# An Antibody Fv against a ParE-like Toxin Domain: Mutations at the Paratope

The target is a ParE-like toxin domain-containing protein from a type II bacterial toxin-antitoxin system.

Target sequence: MIWAPVVTPLFHRRKKKASRSLQEAIDAAVRMILADPLIGTPKVGVLKGVRVFKFTHQELEYLVAYRLEIQKRLIRLLAVGPHENFYRDLQRRTTAG

Starting antibody Fv, heavy and light chains: VH: EVQLVESGGGLVQPGGSLRLSCAASGFTLSDYFMSWVRQAPGKGLEWVSVIFLGGNTHYADSVKGRFTISRHNSKNTLYLQMNSLRAEDTAVYYCARPGAKNNVWGQGTTVTVSS VL: DIVMTQSPSFLSASVGDRVTITCRASQGVIYMPVAWYQQKPGKAPKLLIYANSNLYSGVPSRFSGSGSGTEFTLTISSLQPEDFATYYCQQSSYSSPPTFGQGTKLEIK

Backbone model:
């Protein structure tokens, strides 16, 4: 499958702040997205075009937001973090861009 | 119930042409990536082609320029047009909806290329 | 293209045995997704493991996958009679067309 991952600065910073075990869980989540780019839940409204994949690590829920750029064959990794406030923060950043 | 059913296989001479069909039911085919995978007798699996949601296509080097993947959305059917067939194209051809959560394969259709 | 090489190509084992099948990629790619399929004679392949270590829905928990970089494994912790089949790994990295390993035929001893 020809989808190149693009790691945004925000995604990189959030992953780098995570513990080693959470970093490994985030890497596993990215592999799942690359194995099946449609796996994330598509969002609507202001987040139209964004997909969100949920995973559990140590009994906590985490989200990965990404965009499929079909014409460029890219998977843009937008953000990763705990479920709480994730969508509110993501909405602010996508509407500012 | 989600199903994929291939058809159109048969015996064909080298240099000939054949079109395979894959009828999808239980889902809208154009909402997914769809692929063809083949298996020569007694051999392993070989990926052949994929079509993306936007209609972009990719092919294995062994079939590029000879095979064309396409779909007809109102018929919910995937196609593989095979031209300039060779003996080494002899295989069971599977259509598949690849995916981690919804992985679906047909039962295959057999293509035999022989003099 | 990335070549996936399985070992062993053939394996004879008894019900109850622990079995490990290895797949080696000719080169490593960051975030390389690897899947494992089971195929019985005359049937289409069935997905067992996706994205290296994730169990596909409905697959028994005796199946597990691991690995990253260039080396990937499928393990069956206690063989059952229905597990005798041919197993294939597949990579789907962005730098190569999807490619399958040559297969591992698992036979009853």
């Amino acid at each position: 499958m020809i989808w190149a991952p693009v790691v945004t600065p925000l995604f990189h910073r959030r992953k780098k702040k995570a513990s080693r075990s959470l970093q490994e869980a985030i890497d596993a989540a990215v592999r799942m997205i690359l194995a099946d780019p449609l796996i994330g839940t598509p969002k609507v409204g202001v987040l139209k075009g964004v997909r969100v994949f949920k995973f559990t690590h140590q009994e906590l829920e985490y989200l990965v937001a990404y965009r499929l750029e079909i014409q460029k064959r890219l998977i843009r990794l937008l953000a990763v973090g705990p479920h709480e406030n994730f969508y509110r923060d993501l909405q602010r950043r996508t509407t500012a861009g | 119930e989600v199903q994929l059913v291939e058809s159109g296989g048969g015996l064909v001479q080298p240099g000939g042409s054949l079109r395979l069909s894959c009828a999808a039911s239980g889902f809208t085919l154009s909402d997914y990536f769809m692929s063809w995978v083949r298996q020569a007798p007694g051999k392993g699996l070989e990926w052949v082609s994929v079509i993306f949601l936007g209609g972009n296509t990719h092919y294995a080097d062994s079939v590029k320029g000879r095979f064309t993947i396409s779909r007809h959305n109102s018929k919910n059917t995937l196609y593989l047009q095979m031209n300039s067939l060779r003996a080494e194209d002899t295989a069971v051809y599977y259509c598949a909806r690849p995916g981690a959560k919804n992985n679906v394969w047909g039962q295959g259709t057999t293509v035999t290329v022989s003099s | 293209d990335i070549v996936m090489t399985q070992s062993p190509s053939f394996l004879s084992a008894s019900v109850g045995d622990r079995v490990t099948i290895t797949c080696r990629a000719s080169q490593g790619v960051i975030y390389m997704p690897v899947a494992w399929y089971q195929q019985k004679p005359g049937k289409a392949p069935k997905l067992l493991i996706y994205a290296n270590s994730n169990l596909y829905s409905g697959v028994p928990s005796r199946f597990s996958g691991s690995g990253s970089g260039t080396e990937f494994t499928l393990t069956i912790s206690s063989l059952q009679p229905e597990d005798f089949a041919t197993y294939y790994c597949q990579q789907s990295s962005y730098s190569s067309p999807p490619t399958f390993g040559q297969g591992t035929k698992l036979e009853i001893k």

Structures and outcomes alike are computed: each verdict comes from an interface score given by a structure prediction model, not from an assay. Residues are numbered sequentially along each chain.

## Light Y50S and light Y94V

Light Y50, a framework residue beside CDR-L2, lay against the target's M32. Light Y94, in CDR-L3, covered the target's W3, A4 and P5. The mutant replaced both tyrosines with smaller residues. It was predicted to bind far more weakly than the reference, here the starting antibody, which was kept. The new side chains could not be placed reliably, so no contacts can be read for them. Loss of aromatic surface is a plausible cause, but the two mutations were not separated.

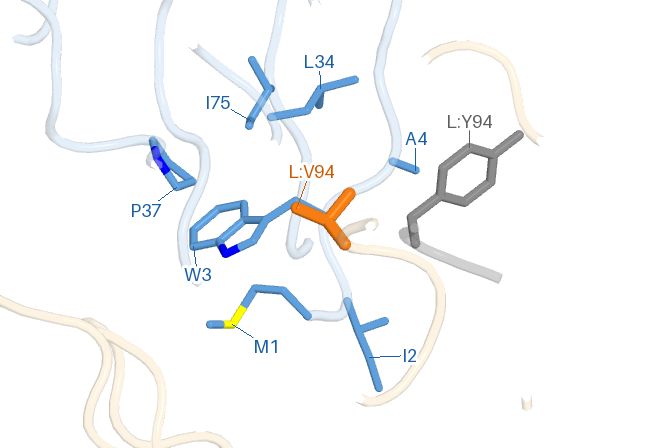
Light Y94V modelled on the earlier design's pose, near target residues W3, A4 and P37, with the old side chain gray, the new one orange and the target blue. Here and below, any dashes link polar atoms that lie close in one sampled model; the text counts only contacts that most of the models share.

## Heavy G99D and light P98R

Heavy G99, in CDR-H3, sat at the edge of the target's D36, and light P98, in CDR-L3, just reached the target's M1. Both mutations introduced charge. The mutant ranked far lower than the reference, which was retained. Again the model offered no dependable placement for either new residue. An aspartate near the target's D36 would be expected to meet like charge, which may have contributed, as may the arginine near M1.

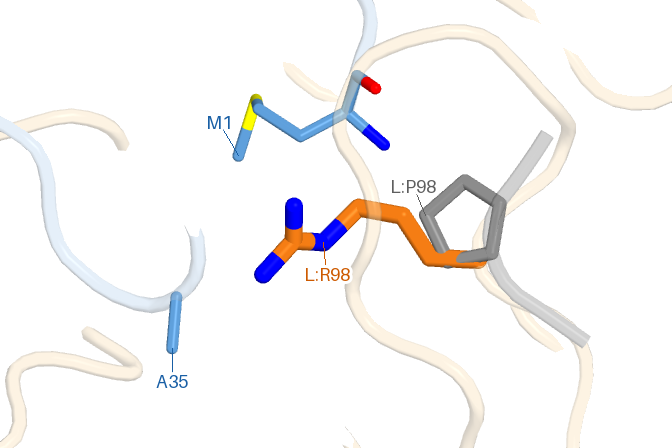
Light P98R modelled on the earlier design's pose, with target residues M1 and A35.

## Light P33V and light A51D

Light P33, in CDR-L1, rested against the target's L34 and A35. Light A51, in CDR-L2, touched the target's R31 and M32. The double mutant was far inferior by the score, and the reference stood. Neither new side chain had a trustworthy position. An acid might have been expected to suit the target's R31, yet it would also have put charge beside the nonpolar M32; the contacts do not settle which mutation did the harm.

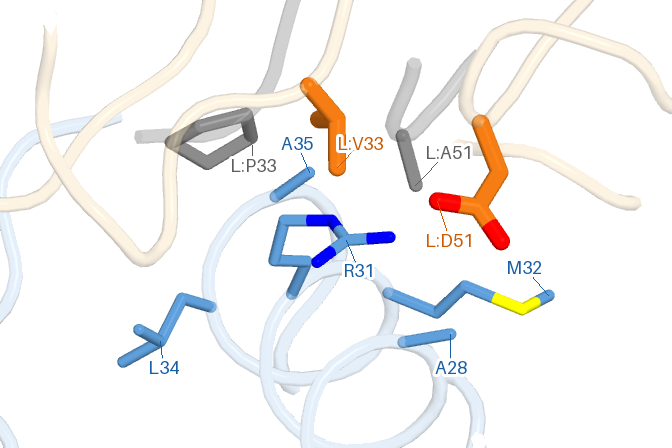
Light P33V and light A51D beside target residues R31, M32, L34 and A35.

## Heavy F33Y and light S92Y

Heavy F33, in CDR-H1, filled a nonpolar patch formed by the target's W3, P37 and L38. Light S92, in CDR-L3, only grazed the target's M1. One mutation added a hydroxyl to an aromatic ring; the other replaced a small polar residue with a large aromatic one. The mutant was predicted to bind more weakly, and the reference was unchanged. With the new contacts unresolved, the likeliest inference is that a polar group fitted poorly in the patch around F33, or that tyrosine was too bulky at light 92.

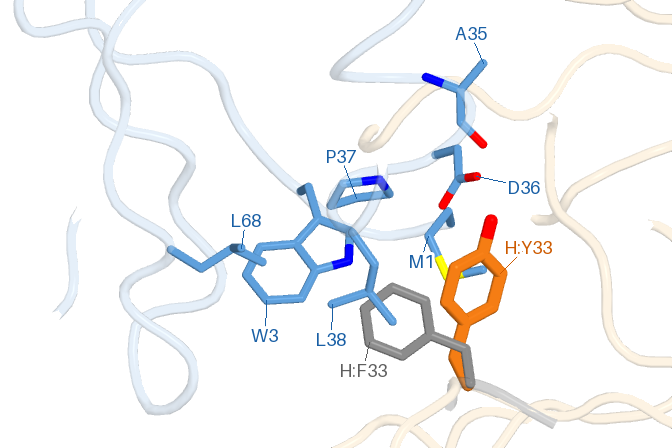
Heavy F33Y modelled on the earlier design's pose, near target residues W3, P37 and L38.

## Light A51Y and light S92Q

Here the small light A51, against the target's R31 and M32, became tyrosine, while light S92, at the margin of M1, became glutamine. The computed outcome was a large loss, so the reference stayed in place. No reliable contacts were available for either replacement. Both side chains grew considerably, and crowding is a reasonable inference, though the pair leaves the responsible position open.

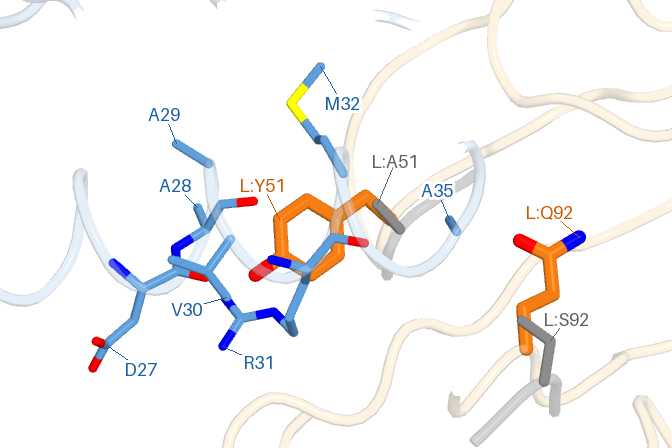
Light A51Y and light S92Q modelled on the earlier design's pose, near target residues R31, M32 and A35.

## Heavy F52L and light I30K

Heavy F52, in CDR-H2, lay on the target's W3, whereas light I30, in CDR-L1, had no lasting contact with the target. This mutant was predicted to bind more tightly and became the new reference. Heavy L52 touched the target's M1, W3 and I70, and neighboring heavy L53 also reached I70. Light K30, however, came close to the target's K15, a pairing of like charges. Broader nonpolar contact around heavy 52 may explain the gain, but the mutations were not tested apart.

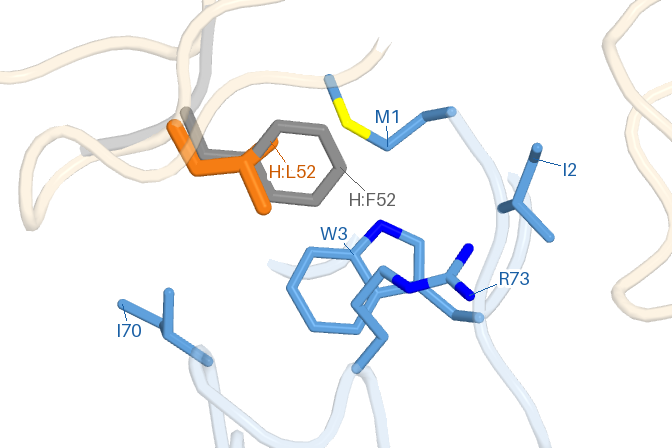
Heavy F52L among target residues M1, W3, I70 and R73.

## Heavy G54D and heavy H58E

Both positions are in CDR-H2. Heavy G54 made no stable contact in the reference, and heavy H58 lay against the target's R73. The mutant ranked higher and replaced the reference. Heavy E58 formed a salt bridge with R73, heavy D54 touched the target's I70, and heavy L52 extended to R73. On the light chain, Y31 lost contact with the target's P5, and P98 with I2. The opposite charges of E58 and R73 offer a simple explanation, although D54 may have contributed.

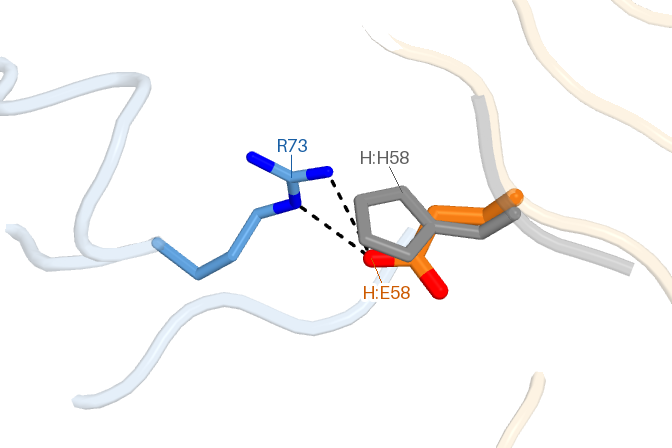
Heavy H58E facing target residue R73.

## Heavy A100H and light A51Y

Heavy A100, in CDR-H3, touched the target's D36 and hydrogen-bonded to it through its own backbone. Light A51 still contacted R31 and M32. The mutant was predicted to destabilize the complex severely, and the reference was kept. The antibody settled differently on the target: heavy H100 only skirted D36, without the hydrogen bond, while light Y51 lay on M32 and A35. Light Y31 lost its hydrogen bond to the target's K15, though light S96 gained a backbone-to-backbone one with M1. Added bulk at both sites may have forced the shift.

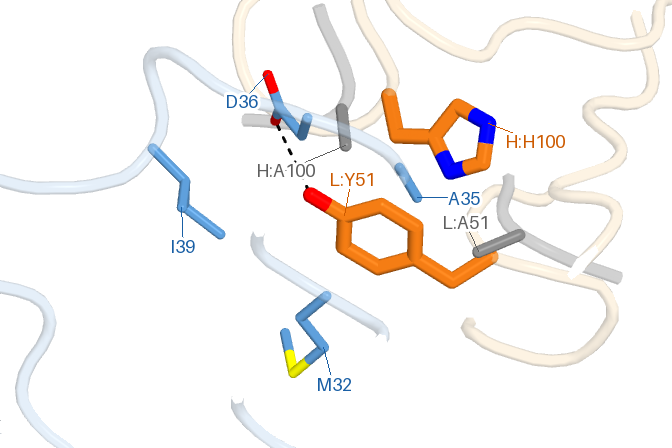
Light A51Y and heavy A100H, with the old binder laid onto the new pose, near target residues M32, A35 and D36.

## Heavy N56D and light S92Y

Heavy N56, in CDR-H2, brushed the target's Q71 and R73. Light S92 sat at the edge of M1 and A35. The mutant was inferior by the score, leaving the reference as it was. Heavy D56 did form a salt bridge with R73, and light Y92 covered A35, but light Y31 lost its hydrogen bond to K15 and its contact with the target's D27. A second acid at an arginine already paired with heavy E58 may have added too little to offset those losses.

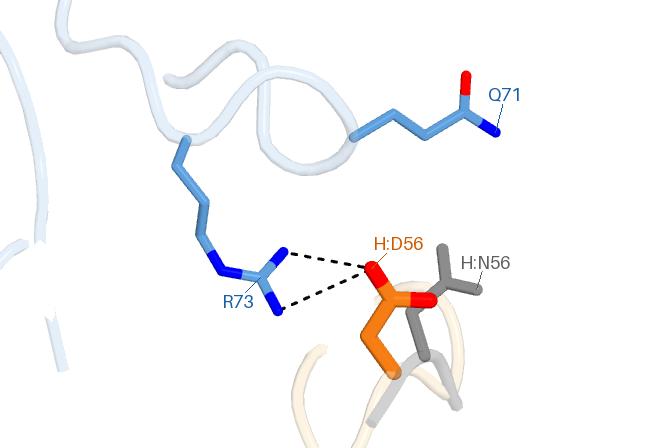
Heavy N56D near target residues Q71 and R73.

## Light Y31L and light A51P

Light Y31 hydrogen-bonded to the target's K15 and lay against D27, V30, R31 and L34; light A51 touched R31 and M32. The predicted change was negligible, and the reference was not replaced. Light L31 kept D27, V30 and L34 but gave up R31 and the hydrogen bond. Light P51 held R31 and M32 and added A35, while light Y50 exchanged its M32 contact for a hydrogen bond to the backbone of A35. These gains may have balanced the losses.

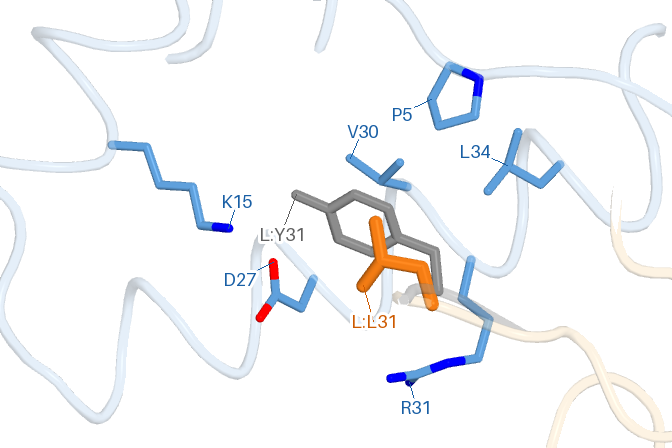
Light Y31L beside target residues K15, D27, V30, R31 and L34.

## Heavy N56S and light S95G

Heavy N56 again started at the fringe of the target's Q71 and R73, while light S95, in CDR-L3, had no lasting contact. The mutant was predicted to stabilize the complex and was adopted as the reference. Heavy S56 hydrogen-bonded to R73. Light G95 just approached the target's I2, light Y94 gained contact with I2, and light Y31 with P5. The new polar contact with R73 is a likely contributor, but glycine's share cannot be excluded.

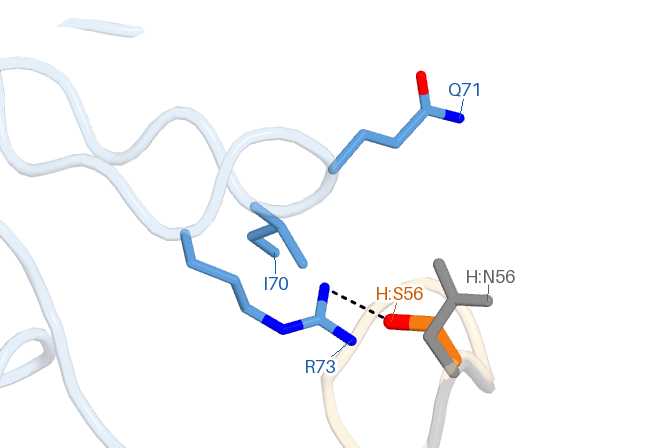
Heavy N56S near target residues I70, Q71 and R73.

## Heavy L52Q and heavy D54W

Heavy L52 contacted the target's W3, I70 and R73, and heavy D54 contacted I70. The mutant ranked far below the reference, which was retained. Heavy Q52 touched only M1. Heavy W54 spread over W3, L68 and I70, yet heavy L53 lost I70, heavy S56 lost its hydrogen bond to R73, and heavy E58 no longer lay against R73. The large tryptophan may have displaced its neighbors, while glutamine is a poor substitute for leucine on a nonpolar surface.

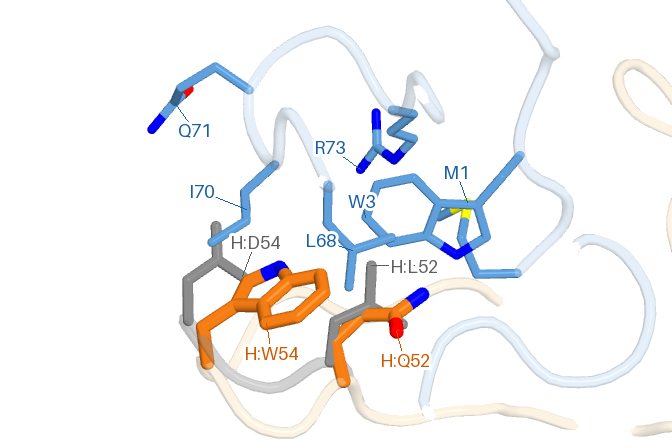
Heavy L52Q and heavy D54W near target residues M1, W3, L68, I70 and R73.

## Heavy L52F and heavy E58D

The same leucine was changed to phenylalanine, and heavy E58, which held the target's R73 by a salt bridge, was shortened to aspartate. By the score, the mutant was on a par with the reference, which stayed. Heavy F52 kept all three contacts, W3, I70 and R73. Heavy D58 retained the salt bridge and added a hydrogen bond to the backbone of M1, though light Y94 lost I2. Similar chemistry at both positions probably accounts for the even result.

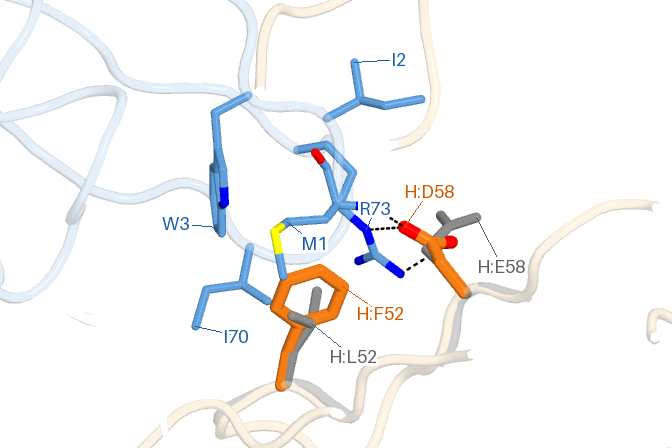
Heavy L52F and heavy E58D near target residues M1, W3, I70 and R73.

## Heavy L52Q and heavy L53F

Heavy L52 met W3, I70 and R73; heavy L53, beside it, met the target's L38 and I70. A large predicted loss followed, and the reference held. Heavy Q52 hydrogen-bonded to the backbone of M1 and touched M1 and R73, but no longer W3 or I70. Heavy F53 covered W3, L38 and I70, while heavy F33 lost L38. The polar glutamine's loss of nonpolar contact is a likely cause, with F53's part unresolved.

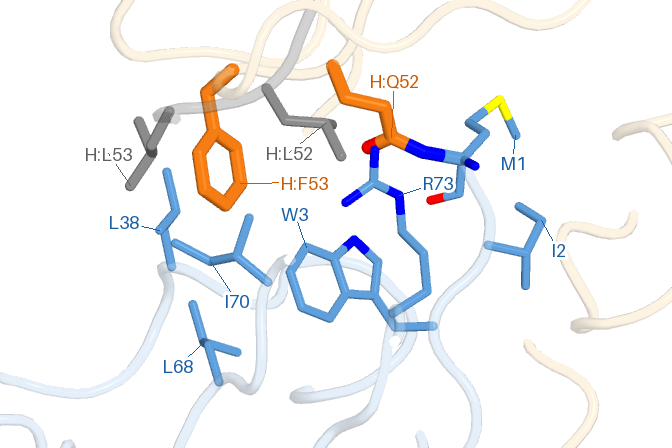
Heavy L52Q and heavy L53F near target residues M1, W3, L38, I70 and R73.

## Heavy D54T and light P98F

Heavy D54 touched the target's I70, and light P98 touched M1. The mutant was predicted to bind far more weakly, so the reference remained. Heavy T54 still met I70, but light F98 found no stable contact. Heavy S56 lost its hydrogen bond to R73, and light Y94 gave up I2 and A4 while gaining P37. The bulkier residue at light 98 may have disturbed CDR-L3, though the contacts do not fully explain so large a loss.

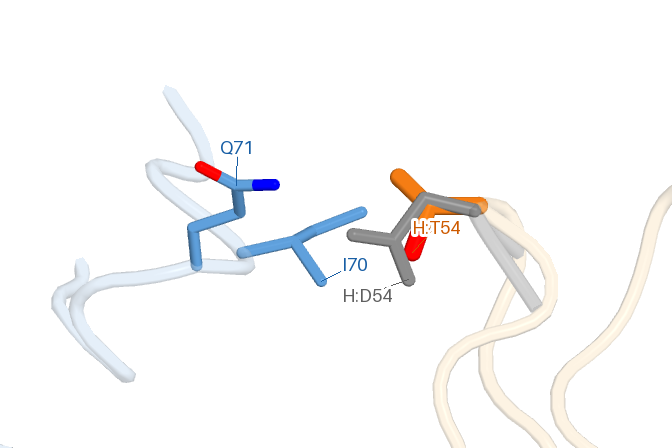
Heavy D54T near target residues I70 and Q71.

## Heavy G99R and light N52I

Heavy G99 lay at the edge of the target's D36, and light N52, in CDR-L2, at the edge of R31. The mutant was predicted to bind about as well as the reference, which was not replaced. Heavy R99 formed a salt bridge with D36 and also touched L38; light I52 lay against R31. Light Y94 lost I2. The contacts do not show why a new salt bridge brought no net gain.

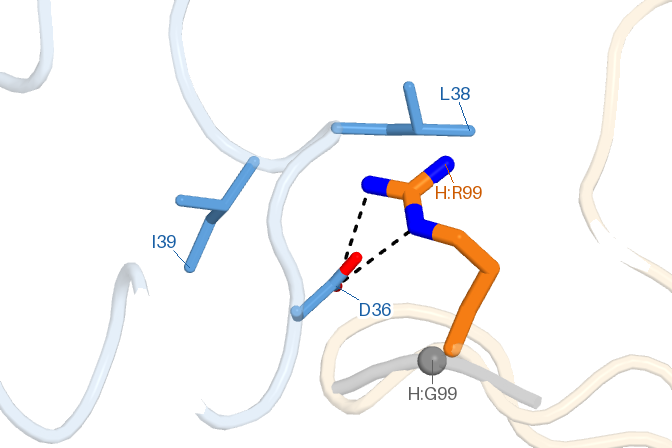
Heavy G99R near target residues D36, L38 and I39.

## The resulting design

The best design was the heavy N56S and light S95G mutant, which also carried heavy F52L, G54D and H58E and light I30K. It was predicted to bind far more tightly than the starting antibody.

Final antibody Fv, heavy and light chains: VH: EVQLVESGGGLVQPGGSLRLSCAASGFTLSDYFMSWVRQAPGKGLEWVSVILLDGSTEYADSVKGRFTISRHNSKNTLYLQMNSLRAEDTAVYYCARPGAKNNVWGQGTTVTVSS VL: DIVMTQSPSFLSASVGDRVTITCRASQGVKYMPVAWYQQKPGKAPKLLIYANSNLYSGVPSRFSGSGSGTEFTLTISSLQPEDFATYYCQQSSYGSPPTFGQGTKLEIK

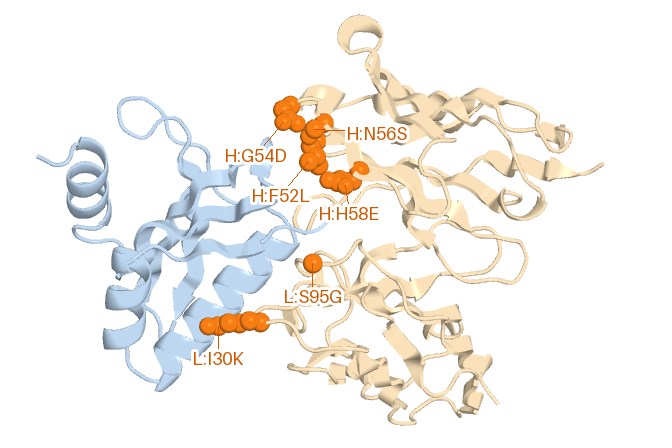
The whole final complex, with the target pale blue, the binder pale orange and the side chains that differ from the start shown as orange spheres.

## What this target wants from a binder

The predictions favor a nonpolar heavy-chain center. Heavy F33 suits the target's W3, P37 and L38, and heavy 52 accepts leucine or phenylalanine against W3 and I70; both mutants with glutamine there lost heavily. Beside it, the target's R73 favors an acid at heavy 58 and, more tentatively, serine at heavy 56. Heavy A100 should keep its backbone hydrogen bond to D36.

On the light chain, the predictions favor tyrosine at 50 and 94 and proline at 98. Position 31 tolerated leucine in place of tyrosine, and position 51 accepted alanine or proline, whereas its tyrosine and aspartate mutants all ranked far lower. Serine at light 92 also looks preferable to larger residues. Most of these lessons come from paired mutations, so they remain provisional. Light K30, near the target's K15, was carried along without being tested alone.